Engineer: The target is Globin-2: VSQADIAAVQTSWRRCYCSWDNEDGLKFYQTLFDSNSKIRHAFESAGATNDTEMEKQANLFGLMMTQFIDNLDDTTALNYKISGLMATHKTRNVVDPALFAIALNELVKFIGNQQPAWKNVTAVILSQMKIALSSN

The starting minibinder is: SREERVKELIEEFVREAADHFEALLTYIGWLKDEGASKERLKRVTNLYLENAIDNLKFYEKKIEQ

Where do they meet?

Analyst: Two binder helices lie across a mostly helical site. The target offers a nonpolar patch of Leu60, Leu63, Met64 and Leu85, with charged residues including Arg14, Asp21, Lys56, Lys81 and Arg92 around it. All structures and binding effects here are computed estimates, untested by experiment.

Engineer: What do D19I and N55E do to the binder?

Analyst: Asp19 touches target Met64 and pairs with Lys81, while Asn55 hydrogen-bonds to target Arg92. The calculation favors this variant, which becomes the working design. Ile19 packs against target Gln67, Lys81 and Leu85, and Glu55 forms a salt bridge with Arg92. Either nonpolar packing or charge pairing could explain the gain.

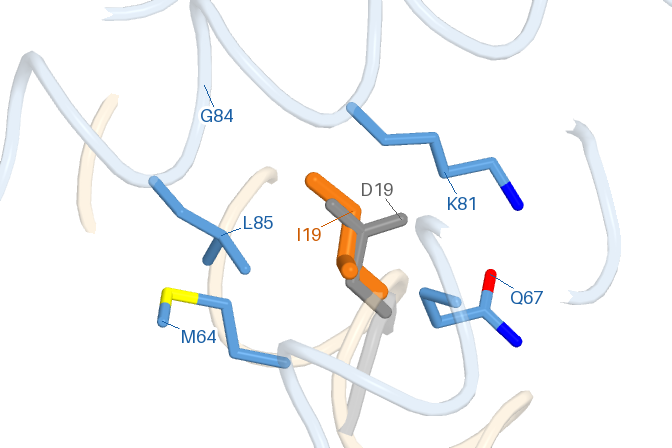
D19I beside target Met64, Lys81 and Leu85, with the old side chain gray, the new orange and target residues blue. Only one of the repeated predictions is pictured each time, with dashes for its possible hydrogen bonds; the text follows the consensus of the predictions, so the two can differ.

Engineer: And Y27G with Y48F?

Analyst: Tyr27 hydrogen-bonds to target Tyr17 and Asp21 and touches Cys18; Tyr48 grazes target Asn59 and Leu63. The pair is favored and carried forward. Gly27 gives up those bonds and Phe48 remains marginal, but binder Glu34 reaches target Cys18. The contacts don't readily explain the gain.

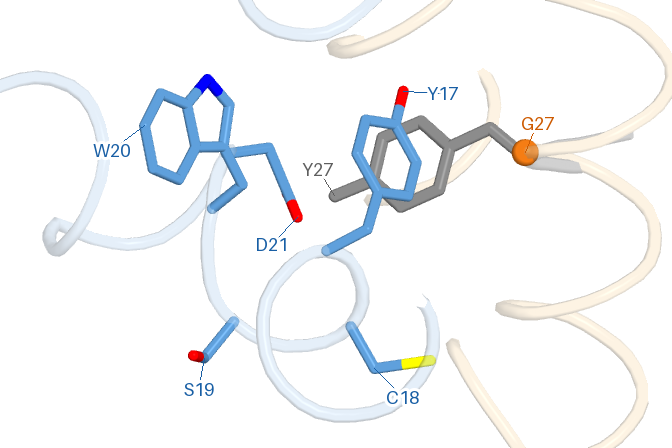
Y27G beside target Tyr17, Cys18 and Asp21.

Engineer: What about E12Q and E34V?

Analyst: Glu12 rests on target Ala87 and Thr88 and hydrogen-bonds to Thr91; Glu34 touches target Cys18. This variant is strongly disfavored. Gln12 loses Thr88 but retains the hydrogen bond, and Val34 still meets Cys18. Such modest changes suggest that removing negative charge may matter.

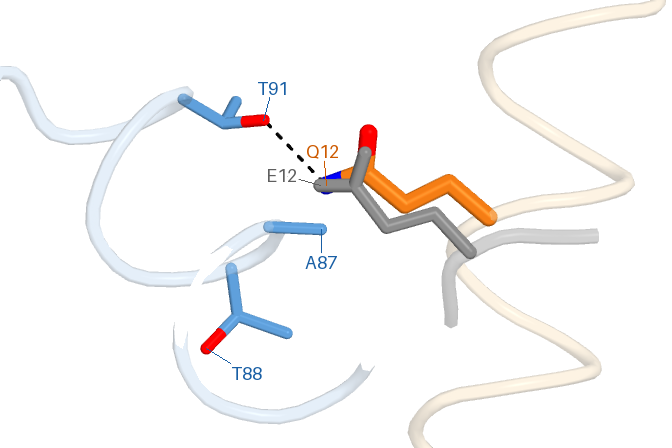
E12Q near target Ala87, Thr88 and Thr91.

Engineer: How do I19L and D33I fare?

Analyst: Ile19 sits among target Gln67, Lys81, Gly84 and Leu85, and Asp33 pairs with target Arg14. The calculation disfavors them heavily. Leu19 trades Gln67 and Leu85 for target Tyr80, and Ile33 cannot form the salt bridge. Altered branching, lost charge or both could be responsible.

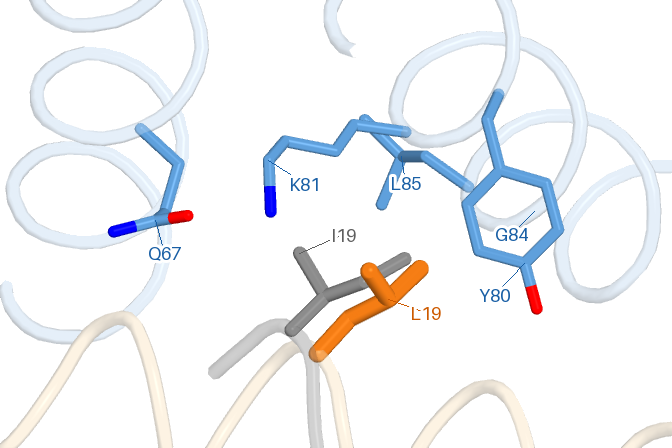
I19L among target Gln67, Tyr80, Lys81 and Leu85.

Engineer: E12L, E22D and L24V?

Analyst: Glu12 bonds to target Thr91, Glu22 pairs with target Lys81, and Leu24 skims target Leu63. The set is disfavored. Asp22 and Val24 preserve their contacts, whereas Leu12 holds only target Ala87, making its lost polar group a plausible cause.

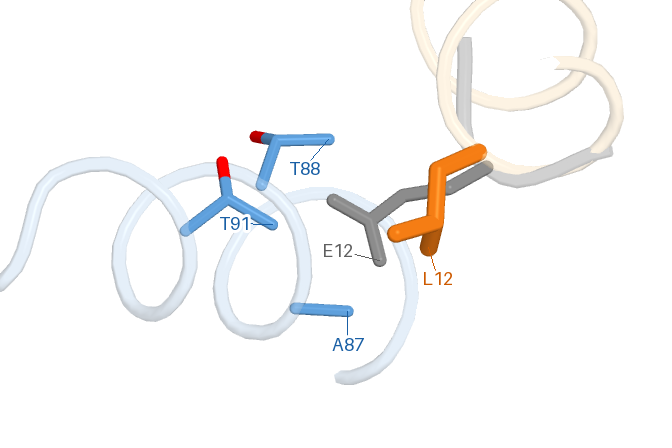
E12L near target Ala87, Thr88 and Thr91.

Engineer: What happens with I19F and F48Y?

Analyst: Ile19 packs by target Lys81 and Leu85, and Phe48 brushes target Asn59 and Leu63. The calculation has no real preference, so the working design stays. Phe19 keeps Lys81 and Leu85 and adds target Tyr80, but binder Arg15 loses its hydrogen bonds to target Tyr80 and Ser83. These effects may cancel.

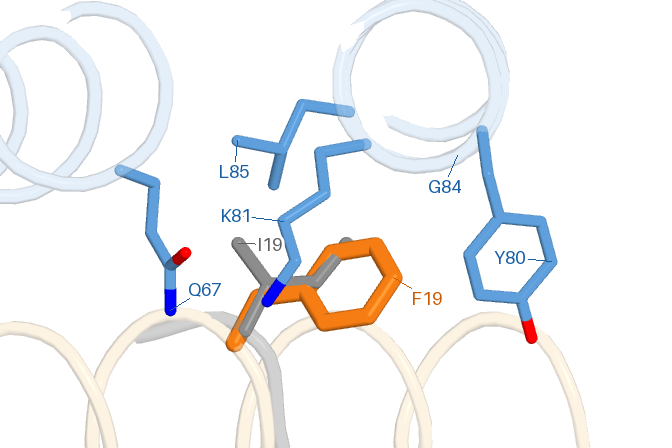
I19F among target Gln67, Tyr80, Lys81 and Leu85.

Engineer: And the reversions I19D, G27Y and E55N?

Analyst: Ile19 contacts target Leu85, Gly27 hardly reaches target Tyr17, and Glu55 pairs with target Arg92. Reverting is disfavored. Tyr27 recovers its hydrogen bonds, but the packing on Leu85 and the Arg92 salt bridge disappear, and they seem to be worth more.

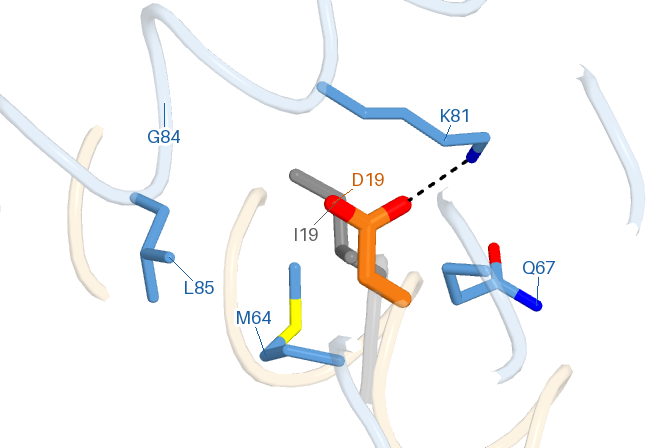
I19D beside target Met64, Lys81 and Leu85.

Engineer: E12F with A23S?

Analyst: Glu12 meets target Ala87, Thr88 and Thr91; Ala23 lies against target Leu63, Thr66 and Gln67. These are disfavored by a wide margin. Phe12 merely grazes Thr91, Ser23 loses Thr66, and binder Ile19 slips off target Leu85. The ring may suit that partly polar surface poorly, though serine could contribute.

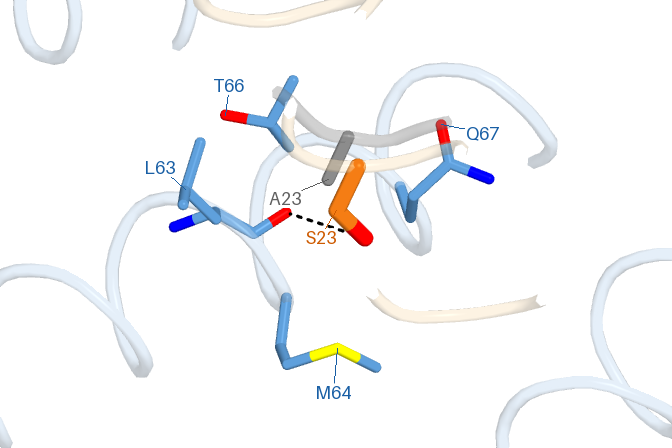
A23S beside target Leu63, Thr66 and Gln67.

Engineer: What about I19K, V44N and E55K?

Analyst: Ile19 touches target Lys81, Val44 touches target Asp21, and Glu55 pairs with target Arg92. The variant is strongly disfavored and yields no reliable bound arrangement. Repulsion is plausible, since both new lysines would face positive residues.

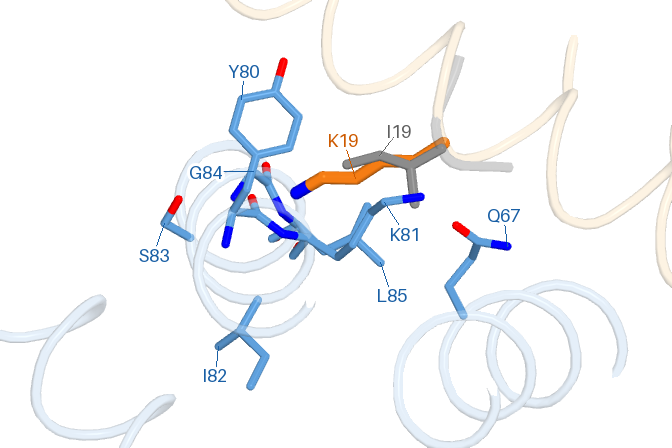
I19K superimposed on the earlier design's pose, near target Gln67, Lys81 and Leu85.

Engineer: E12D, L31M and D33N?

Analyst: Glu12 bonds to target Thr91, Leu31 touches target Cys18, and Asp33 pairs with target Arg14. The result is essentially level, and nothing is adopted. All three contacts fade, while binder Glu16 gains a hydrogen bond to target Thr88, perhaps compensating. The Arg14 salt bridge looks dispensable in this combination.

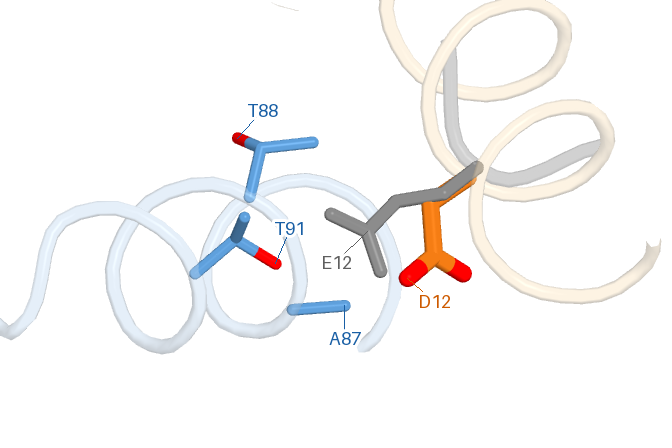
E12D near target Ala87, Thr88 and Thr91.

Engineer: How about I19T, L24M and N51R?

Analyst: Ile19 reaches target Leu85, Leu24 skims target Leu63, and Asn51 hydrogen-bonds to target Asn59 and the Lys56 backbone. The calculation disfavors the combination. Thr19 loses Leu85, and Arg51 exchanges those bonds for one to target Gln57 while approaching the positive Arg92. Either could be costly; Met24 changes little.

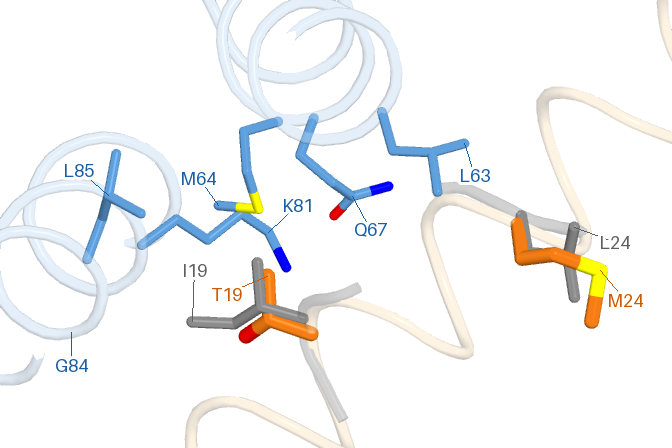
I19T and L24M beside target Leu63, Met64, Lys81 and Leu85.

Engineer: A17P with I19D?

Analyst: Ala17 has no stable target contact, while Ile19 packs around target Lys81 and Leu85. This pair is heavily disfavored. Asp19 makes only a salt bridge to Lys81. Beyond the lost packing, proline probably strains the binder's first helix because it lacks a backbone hydrogen-bond donor.

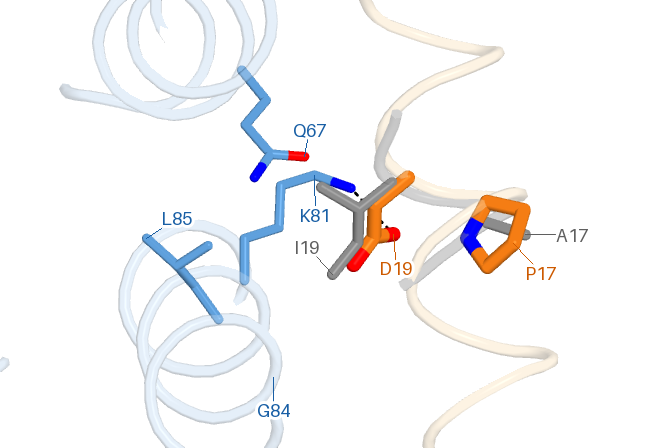
I19D and A17P with target Gln67, Lys81 and Leu85.

Engineer: And V44I with L47I?

Analyst: Val44 touches target Asp21, and Leu47 lies on target Lys56 and Asn59. The variant is neither favored nor disfavored, and isn't kept. The isoleucines retain those contacts, with Ile47 adding the target's Glu55, so similar nonpolar shapes appear interchangeable here.

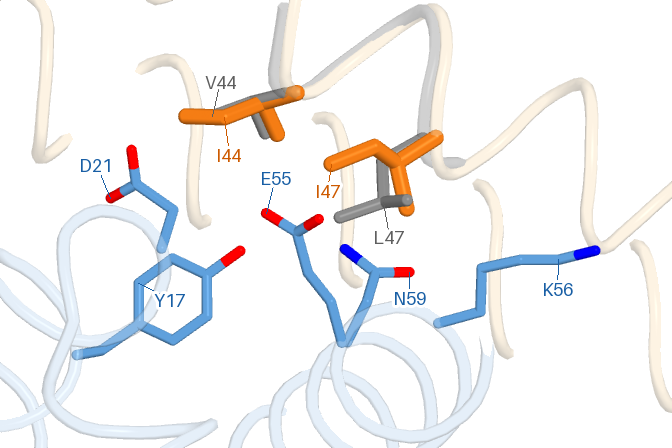
L47I and V44I near target Asp21, Glu55, Lys56 and Asn59.

Engineer: What do E16W, A23G and D54E do?

Analyst: Glu16 touches target Leu85 and Thr88, Ala23 meets target Leu63, Thr66 and Gln67, and Asp54 pairs with target Lys56. The calculation favors the set, and all three join the working design. Trp16 additionally reaches target Leu60, as does binder His20. Gly23 makes little contact, binder Leu24 settles onto Leu63, and Glu54 keeps the salt bridge despite nearby target Glu53. Better coverage of the nonpolar patch is a likely reason, though no mutation is isolated.

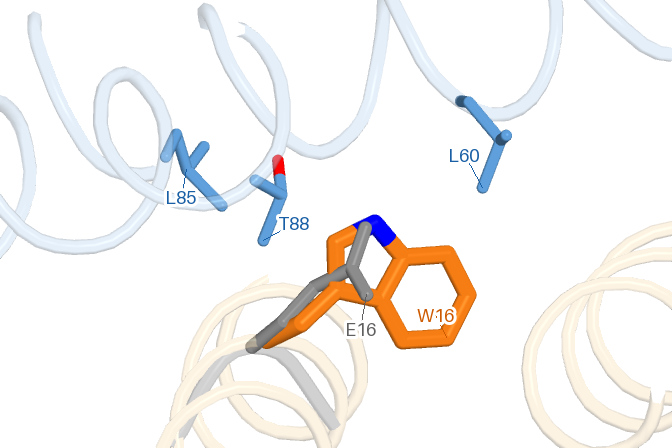
E16W beside target Leu60, Leu85 and Thr88.

Engineer: E22R and E55Q?

Analyst: Glu22 and Glu55 form salt bridges with target Lys81 and Arg92, respectively. Replacing them is strongly disfavored, and the binder can no longer be placed with confidence. Both charge pairs would be lost, and Arg22 may repel Lys81.

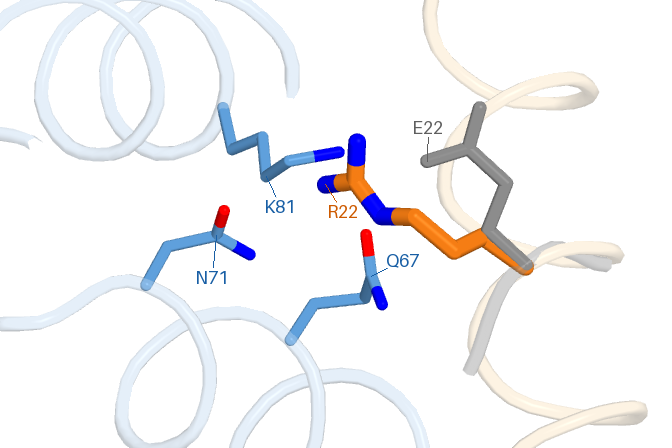
E22R superimposed on the earlier design's pose, near target Gln67, Asn71 and Lys81.

Engineer: What about E50Q, Y59H and K62R?

Analyst: Glu50 grazes target Lys56, Tyr59 brushes target Thr88, Thr91 and Arg92, and Lys62 rests on that Thr91. The variant is disfavored. Gln50 packs against Lys56, His59 loses steady contact, and Arg62 keeps Thr91. The contacts explain little, although another negative charge is gone.

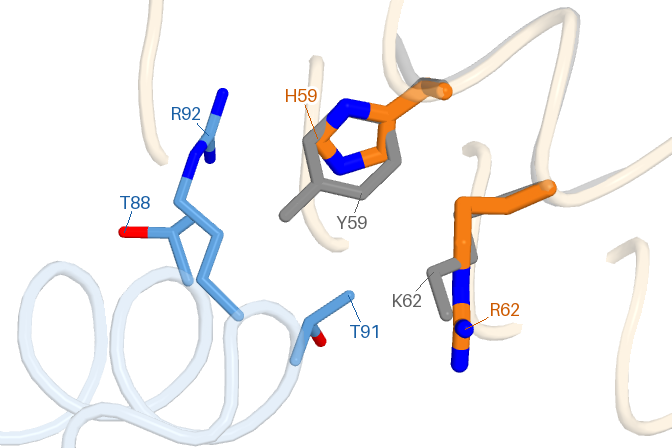
K62R and Y59H near target Thr88, Thr91 and Arg92.

Engineer: L9S, L31W and L47H?

Analyst: Leu9 skims target Thr91, Leu31 lies on target Tyr17 and Cys18, and Leu47 on target Glu55 and Asn59. The calculation disfavors these sharply. Ser9 loses contact, Trp31 swaps Cys18 for target Asp21, and His47 hydrogen-bonds to Asn59. Binder Trp16 also leaves target Leu85, so disturbed packing may outweigh the new bond.

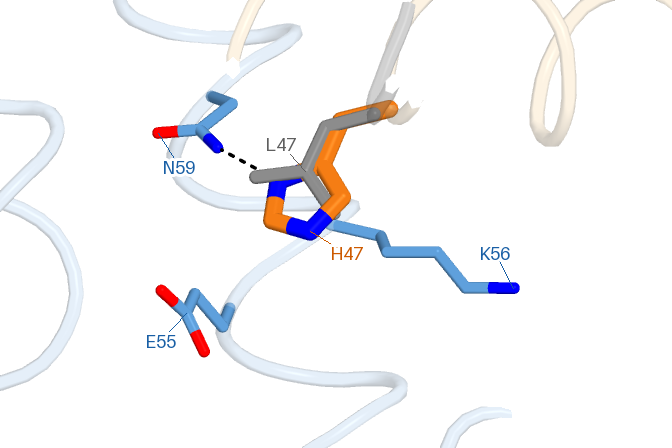
L47H beside target Glu55, Lys56 and Asn59.

Engineer: And E22G, L24Q and F48V?

Analyst: Glu22 pairs with target Lys81, while Leu24 and Phe48 both contact target Leu63. This set is disfavored. Gln24 and Val48 still reach Leu63, but the salt bridge is gone, and binder Trp16 and Ile19 lose target Leu85. Either loss might account for it.

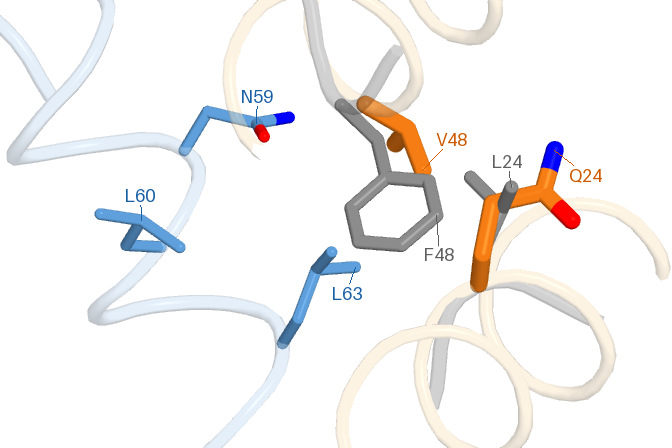
F48V and L24Q near target Asn59, Leu60 and Leu63.

Engineer: Which design comes out best overall?

Analyst: The working design with E16W, D19I, A23G, Y27G, Y48F, D54E and N55E. It is strongly favored over the start, and its interface is predicted with confidence.

Its sequence is: SREERVKELIEEFVRWAAIHFEGLLTGIGWLKDEGASKERLKRVTNLFLENAIEELKFYEKKIEQ

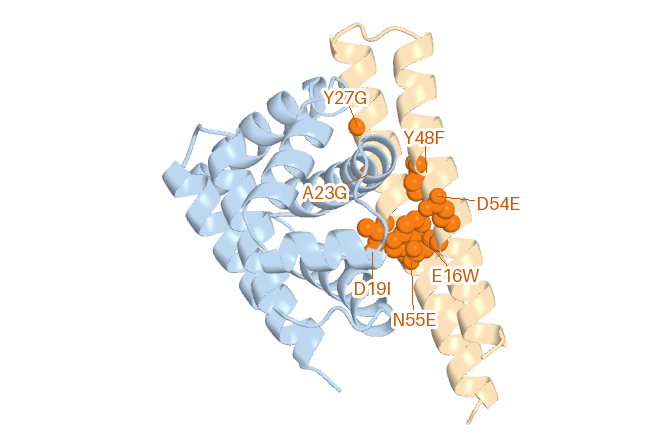
The final complex, with the target pale blue, the binder pale orange and side chains that differ from the start as orange spheres.

Engineer: So what does this target want from a binder?

Analyst: The predictions favor a nonpolar center with acidic residues around it, though the mutations come in groups, so individual roles are inferred. Binder Trp16, Ile19, His20, Leu24 and Phe48 cover target Leu60, Leu63 and Leu85. Position 16 accommodates a large aromatic, and position 19 suits a hydrophobe that reaches Leu85, such as isoleucine or phenylalanine. Glycine is accepted at 23 and 27, and isoleucine at 44 and 47.

Around that center, they favor acids at binder positions 22 and 55, facing target Lys81 and Arg92, and an acid at 12. Binder Asn51 and Arg15 supply hydrogen bonds, and Trp30 packs by target Trp13 and Tyr17, although no variant probes positions 15 or 30. The things to avoid are positive charges facing the target's Lys81 or Arg92, proline within the first helix, and combinations that pull the binder off target Leu85.